Designing a nanobody against a HEPN domain-containing protein

A lysine stands on one of the target's helices, a turn away from a glutamate, offering a charged tip and a long nonpolar stem. The target is a HEPN domain-containing protein from the TACK group of archaea, and the sequence shown may be one domain of it.

Target sequence: MADPYVEVLRRRSLGFLDNAKDSFQRGDYDLTLFHIEQFLQLYLKHLLYKKIGAYPKSHSLTLLFKEVQKVYANDALSEFYSKNLETVNLLEDVYITSRYLPREYDRELAERLLKFAEKALEVLKWPERR

Starting nanobody: QVQLVESGGGLVQAGGSLRLSCAASGFTVSDHIMYWYRQAPGKEREWVAAIGGPRARTRYADSVKGRFTISRDNAKNTVYLQMNSLKPEDTAVYYCNVILEGRNGRVRDYWGQGTQVTVSA

Numbering runs sequentially along each chain and follows no antibody scheme. All structures and binding outcomes here are computed, not measured. Each trial makes replacements in the best design so far, called the parent, and is judged against it. At the outset, the nanobody cannot be placed on the target with confidence.

Trial 1. Problem: Binder Tyr35, in CDR1, has no contacts that can be assigned. Is Tyr35 to Lys likely to strengthen binding? Solution: No, it probably weakens it, and the parent stays. Neither design has a reliable pose to explain why.

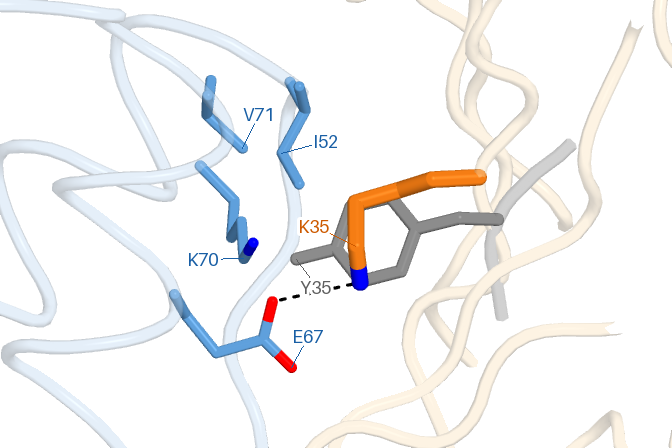
Tyr35 to Lys near target Ile52, Glu67, Lys70 and Val71, with the old side chain gray, the new one orange and target residues blue. Only one of the repeated predictions is pictured each time, with dashes for its possible hydrogen bonds; the description keeps to bonds found in a majority of the models.

Trial 2. Problem: The binder takes Thr58 to Ile in CDR2 and Glu101 to Asn in CDR3, where the original contacts are unknown. Does the pair sacrifice binding strength? Solution: Yes, predicted strength falls, and both are dropped. The pose remains uncertain, and neither replacement can be singled out.

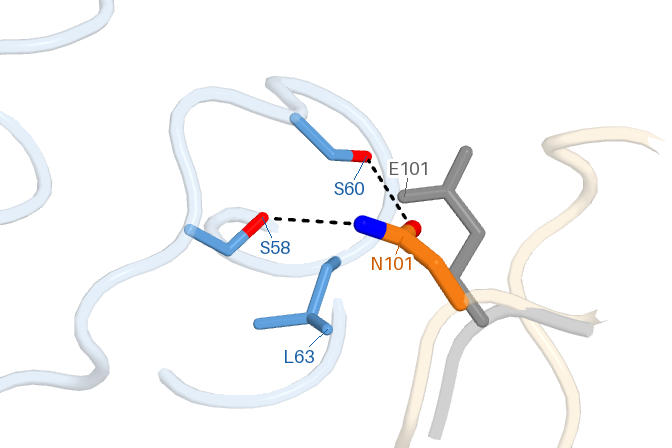
Glu101 to Asn, with target Ser58, Ser60 and Leu63.

Trial 3. Problem: Binder Ile33 in CDR1 and Val107 in CDR3 also lack known partners. What is the binding outcome of Ile33 to Arg with Val107 to Asn? Solution: Impaired binding is predicted, so the parent stands. No trustworthy contacts emerge to suggest a cause.

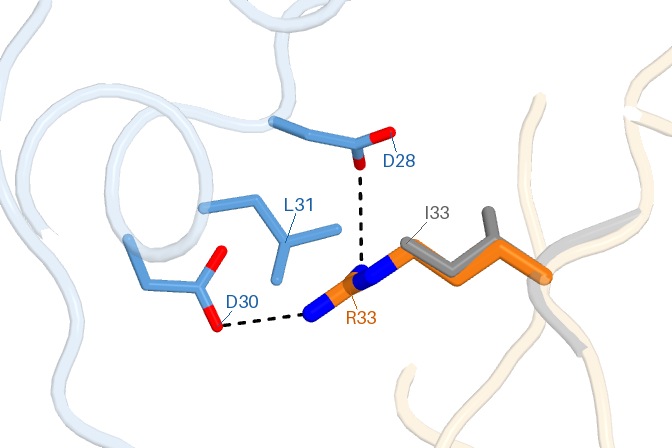
Ile33 to Arg, with the old binder laid onto the new pose beside target Asp28, Asp30 and Leu31.

Trial 4. Problem: The still unplaced binder takes Gly52 to Ala in CDR2 and Asn104 to Asp in CDR3. Is this likely to strengthen binding? Solution: Yes, likely, and both are carried forward. A confident pose appears, with binder Ala52 grazing target Ile52 and Ala54, while binder Asp104 finds no lasting partner. Alanine may steady CDR2 by restricting its backbone, but the gain belongs to the pair.

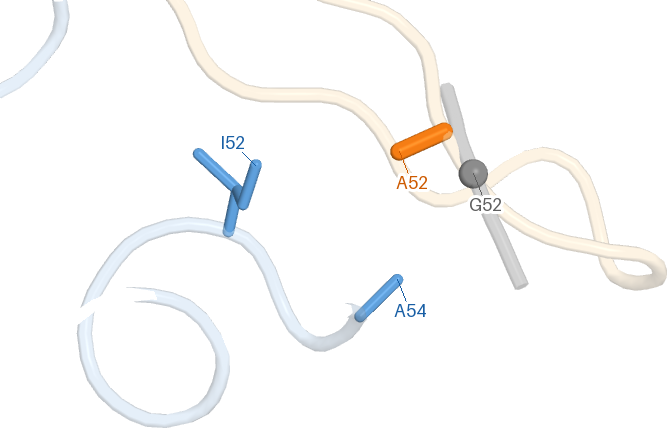
Gly52 to Ala, with target Ile52 and Ala54.

Trial 5. Problem: In this parent, binder Tyr35 hydrogen-bonds to target Glu67 and rests against Glu67, Lys70 and Val71. Does Tyr35 to Lys sacrifice binding strength here? Solution: Yes, the predicted loss is large, and tyrosine stays. The pose becomes uncertain again. Lysine could in principle pair with the glutamate, but it lacks the broad ring and would bring positive charge near target Lys70, which may explain the loss.

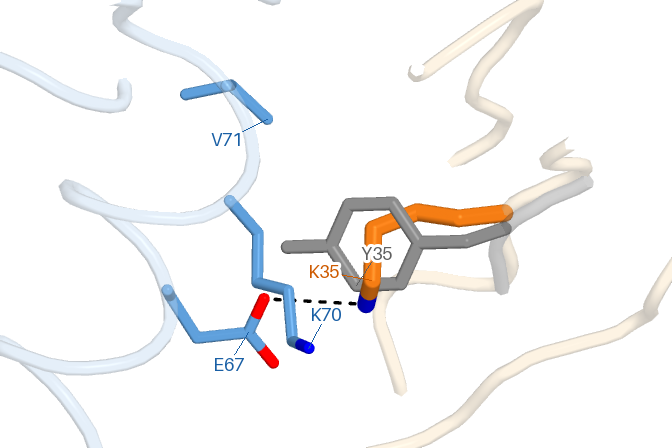
Tyr35 to Lys, with target Glu67, Lys70 and Val71.

Trial 6. Problem: In CDR2, binder Gly53 brushes target Ala54, while binder Arg59 lies against target Lys51 and Ile52 and hydrogen-bonds to the Lys51 backbone. How does binding fare with Gly53 to Gln and Arg59 to Tyr? Solution: Modelled binding is impaired, and neither is kept. The variant has no dependable pose. Glutamine may crowd the loop, or tyrosine may fail to reproduce arginine's reach to the target backbone.

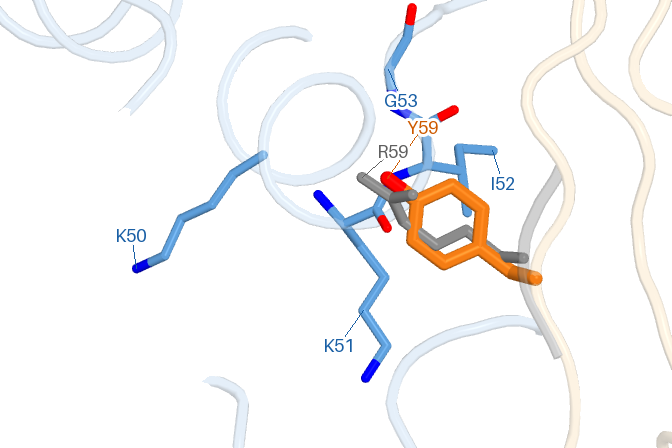
Arg59 to Tyr, with target Lys50, Lys51, Ile52 and Gly53.

Trial 7. Problem: Binder Val29 and His32, both in CDR1, make no consistent contact with the target. Are Val29 to Ile and His32 to Pro likely to strengthen binding? Solution: Yes, likely, and the pair enters the parent. Neither new residue engages the target steadily, so contacts do not explain the gain. An effect on loop shape is one possibility.

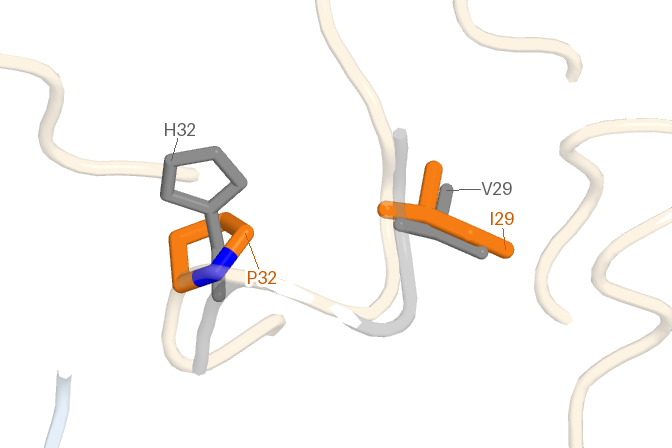
His32 to Pro and Val29 to Ile, with no target residue close enough to draw.

Trial 8. Problem: Binder Ala56 in CDR2 has no regular partner, and binder Glu101 in CDR3 sits near the similarly charged target Glu92. Do Ala56 to Asn and Glu101 to Leu sacrifice binding strength? Solution: Yes, computed strength drops sharply, and both are discarded. Asn56 remains unengaged, and Leu101 only skims target Ser58, Ser60 and Leu63. The pose shifts, costing the binder's framework Tyr37 its hydrogen bond to target Lys70, and binder Ile99 its contact with target Leu63. These losses may outweigh any relief from charge repulsion.

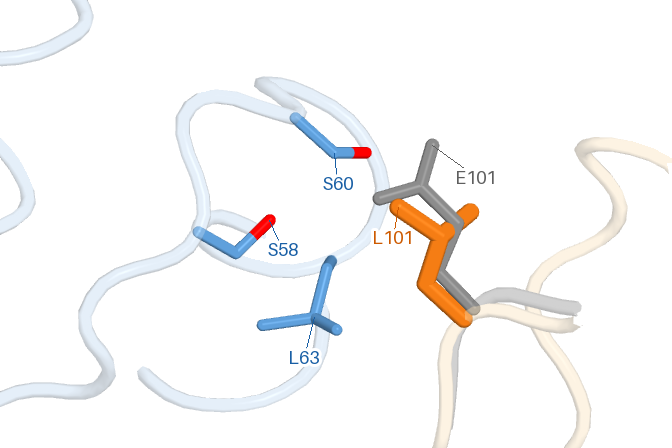
Glu101 to Leu, with target Ser58, Ser60 and Leu63.

Trial 9. Problem: Binder Leu100 in CDR3 makes glancing contact with target Leu63. What is the binding outcome of Leu100 to Thr? Solution: Improved binding is predicted, and threonine is retained. It touches Leu63 just as lightly, but elsewhere binder Asp31 gains a backbone-to-backbone hydrogen bond with target Lys57, and binder Glu101 no longer lies near target Glu92. Binder Ile99 gives up its packing against Leu63. The smaller, more polar side chain may help indirectly, by letting the loops settle differently.

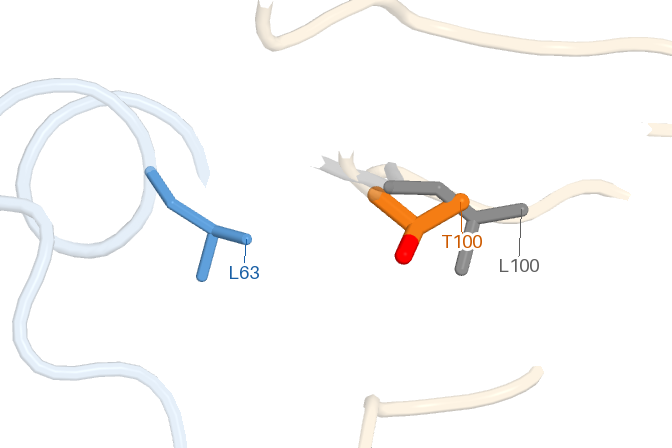
Leu100 to Thr, with target Leu63.

Trial 10. Problem: Binder Arg59 leans on target Ile52, and binder Asp109 in CDR3 forms a salt bridge with target Lys70. Are Arg59 to His and Asp109 to Ser likely to strengthen binding? Solution: No, they probably weaken it greatly, and the parent stays. No reliable pose remains. Serine cannot supply the negative charge and histidine is shorter than arginine, so either or both could be responsible.

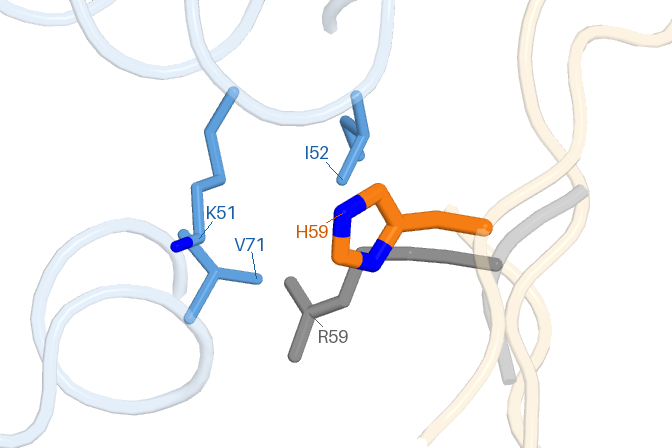
Arg59 to His, with target Lys51, Ile52 and Val71.

Trial 11. Problem: Binder Asp31 in CDR1 holds target Lys57 through a backbone hydrogen bond and a salt bridge. Does Asp31 to Asn sacrifice binding strength? Solution: Yes, strength is expected to fall, so aspartate remains. Asparagine keeps the backbone bond and lies against Lys57, but the salt bridge is gone. Since the side chains are similar in shape, the missing charge is the likely cause.

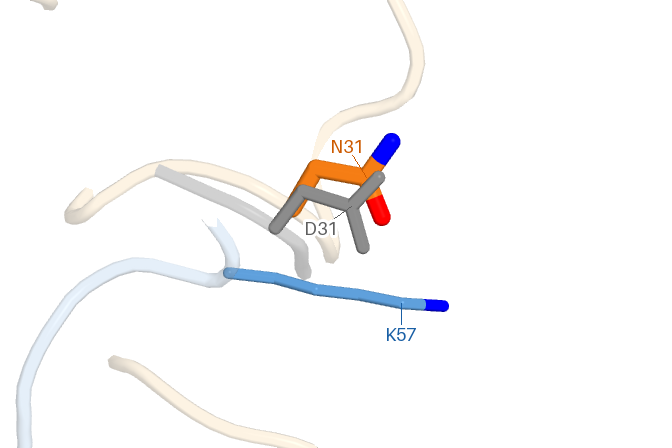
Asp31 to Asn, with target Lys57.

Trial 12. Problem: Binder Arg57 in CDR2 covers target Gly53, while binder Asp109 pairs with target Lys70. How does binding respond to Arg57 to Asn with Asp109 to Arg? Solution: Predicted binding is severely impaired, and neither is adopted. The nanobody takes a different pose, in which Asn57 has no stable contact and Arg109 forms a salt bridge with target Asp3. Reversing the charge opposite Lys70 plausibly disfavors the earlier pose, though that replacement is not tested alone.

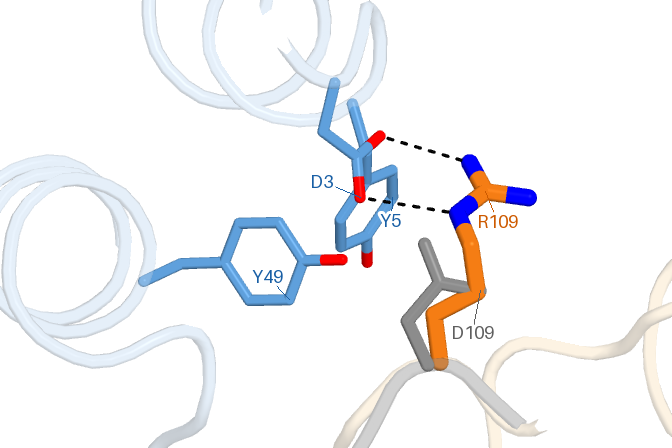
Asp109 to Arg, with the old binder laid onto the new pose beside target Asp3, Tyr5 and Tyr49.

Trial 13. Problem: Binder Pro32 just reaches target Pro56, and binder Asp109 still bridges to target Lys70. Are Pro32 to Ser and Asp109 to Glu likely to strengthen binding? Solution: Yes, likely, and both join the parent. Ser32 keeps the light touch on Pro56, and Glu109 keeps the salt bridge. The longer acid may meet the lysine more comfortably, or serine may suit the loop, but such similar contacts leave the cause open.

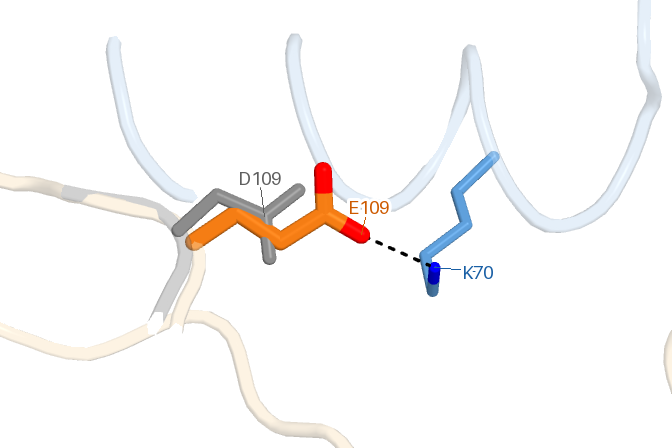
Asp109 to Glu, with target Lys70.

Trial 14. Problem: Binder Arg57 rests on target Gly53. Does Arg57 to Met sacrifice binding strength? Solution: No, predicted strength is roughly preserved, though without a gain the parent keeps arginine. Methionine covers the same glycine, while binder Arg59 loses its packing against target Lys51. A long side chain may matter more than a charge at binder position 57.

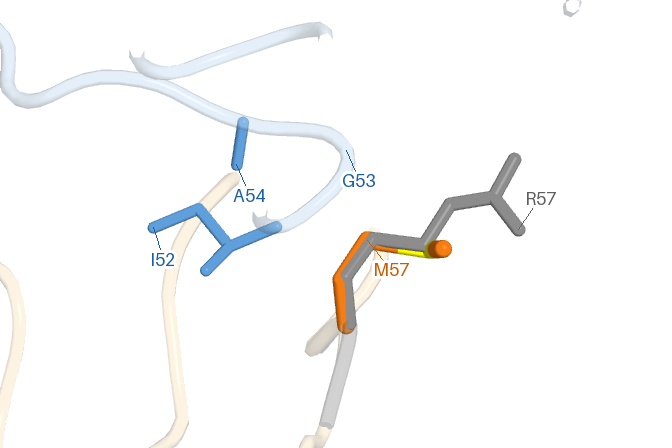
Arg57 to Met, with target Ile52, Gly53 and Ala54.

Trial 15. Problem: Binder Ile33 in CDR1 nestles against target Ile52, Pro56 and Glu67. What is the binding outcome of Ile33 to Gly? Solution: Greatly impaired binding is predicted, and isoleucine stays. The nanobody can no longer be placed confidently. Removing the side chain probably leaves a gap over a largely nonpolar patch, and may also loosen the loop.

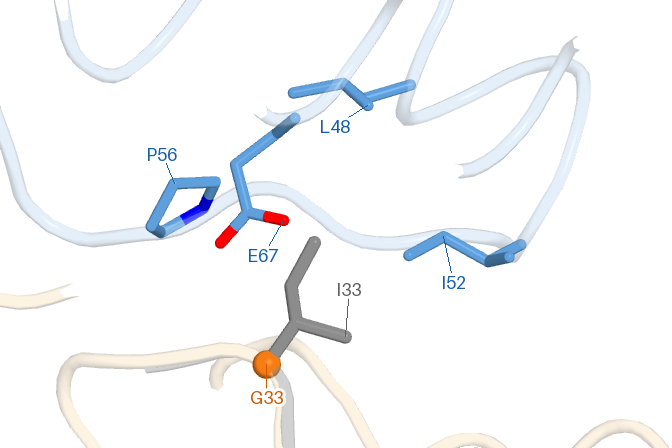
Ile33 to Gly, with the variant laid onto the earlier design's pose beside target Leu48, Ile52, Pro56 and Glu67.

Trial 16. Problem: In CDR3, binder Asn97 hydrogen-bonds to target Lys70, and binder Ile99 lies across target Lys66, Glu67 and Lys70. Are Asn97 to Gln and Ile99 to Asp likely to strengthen binding? Solution: No, they probably weaken it greatly, and both are dropped. Gln97 keeps the hydrogen bond, Asp99 forms salt bridges with Lys66 and Lys70, and binder Glu101 gains a hydrogen bond to target Ser58. However, Lys70 loses its hydrogen bond and packing with binder Tyr37 and its salt bridge with binder Glu109. The new acid may draw the lysine away from these partners while removing useful nonpolar cover.

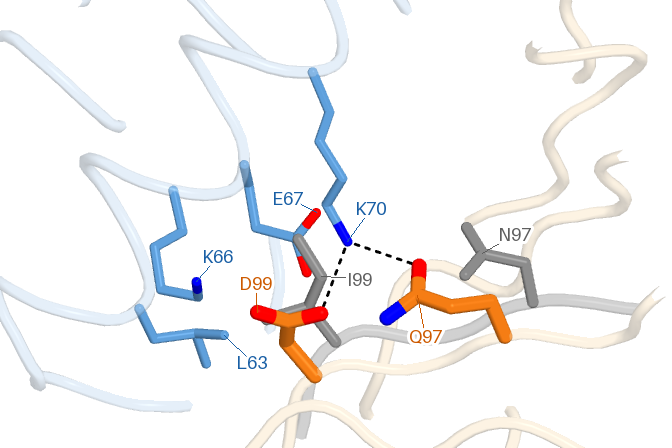
Ile99 to Asp and Asn97 to Gln, with target Leu63, Lys66, Glu67 and Lys70.

The best design overall comes from trial 13, with a confidently modelled interface and far better predicted binding than the start. Its net replacements are Val29 to Ile, His32 to Ser, Gly52 to Ala, Leu100 to Thr, Asn104 to Asp and Asp109 to Glu.

Final sequence: QVQLVESGGGLVQAGGSLRLSCAASGFTISDSIMYWYRQAPGKEREWVAAIAGPRARTRYADSVKGRFTISRDNAKNTVYLQMNSLKPEDTAVYYCNVITEGRDGRVREYWGQGTQVTVSA

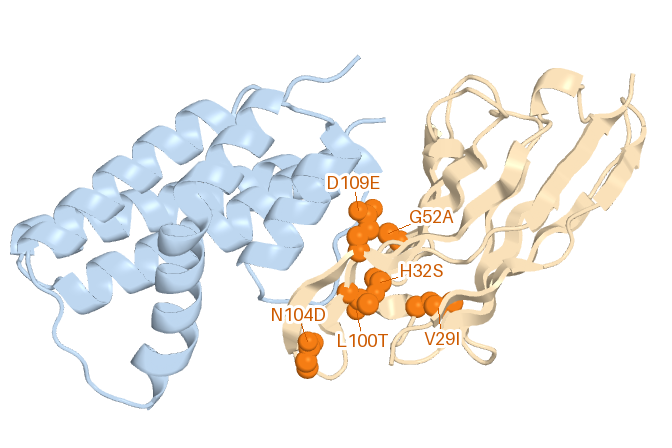
The whole final complex, with the target pale blue, the binder pale orange and side chains that differ from the start as orange spheres.

The predictions favor a binder that surrounds target Lys70, with hydrogen bonds from Tyr37 and Asn97, nonpolar packing from Ile99, and an acid at position 109, glutamate in the best design. Alongside, they favor the ring and hydroxyl of binder Tyr35 against target Glu67, Lys70 and Val71, and the hydrophobic bulk of binder Ile33 against target Ile52 and Pro56. Binder Val107 adds packing against target Thr62, Leu63 and Lys66.

Around this core, the predictions favor an acid at binder position 31 facing target Lys57, and threonine over leucine at binder position 100. Arginine or methionine serves at binder position 57. Binder Arg59 seems worth keeping beside target Lys51 and Ile52, although it is only ever replaced as part of a pair. The predictions argue against stripping the side chain from binder position 33, putting lysine at 35, and combinations that remove the negative charge at 109 or trade the packing of Ile99 for new salt bridges.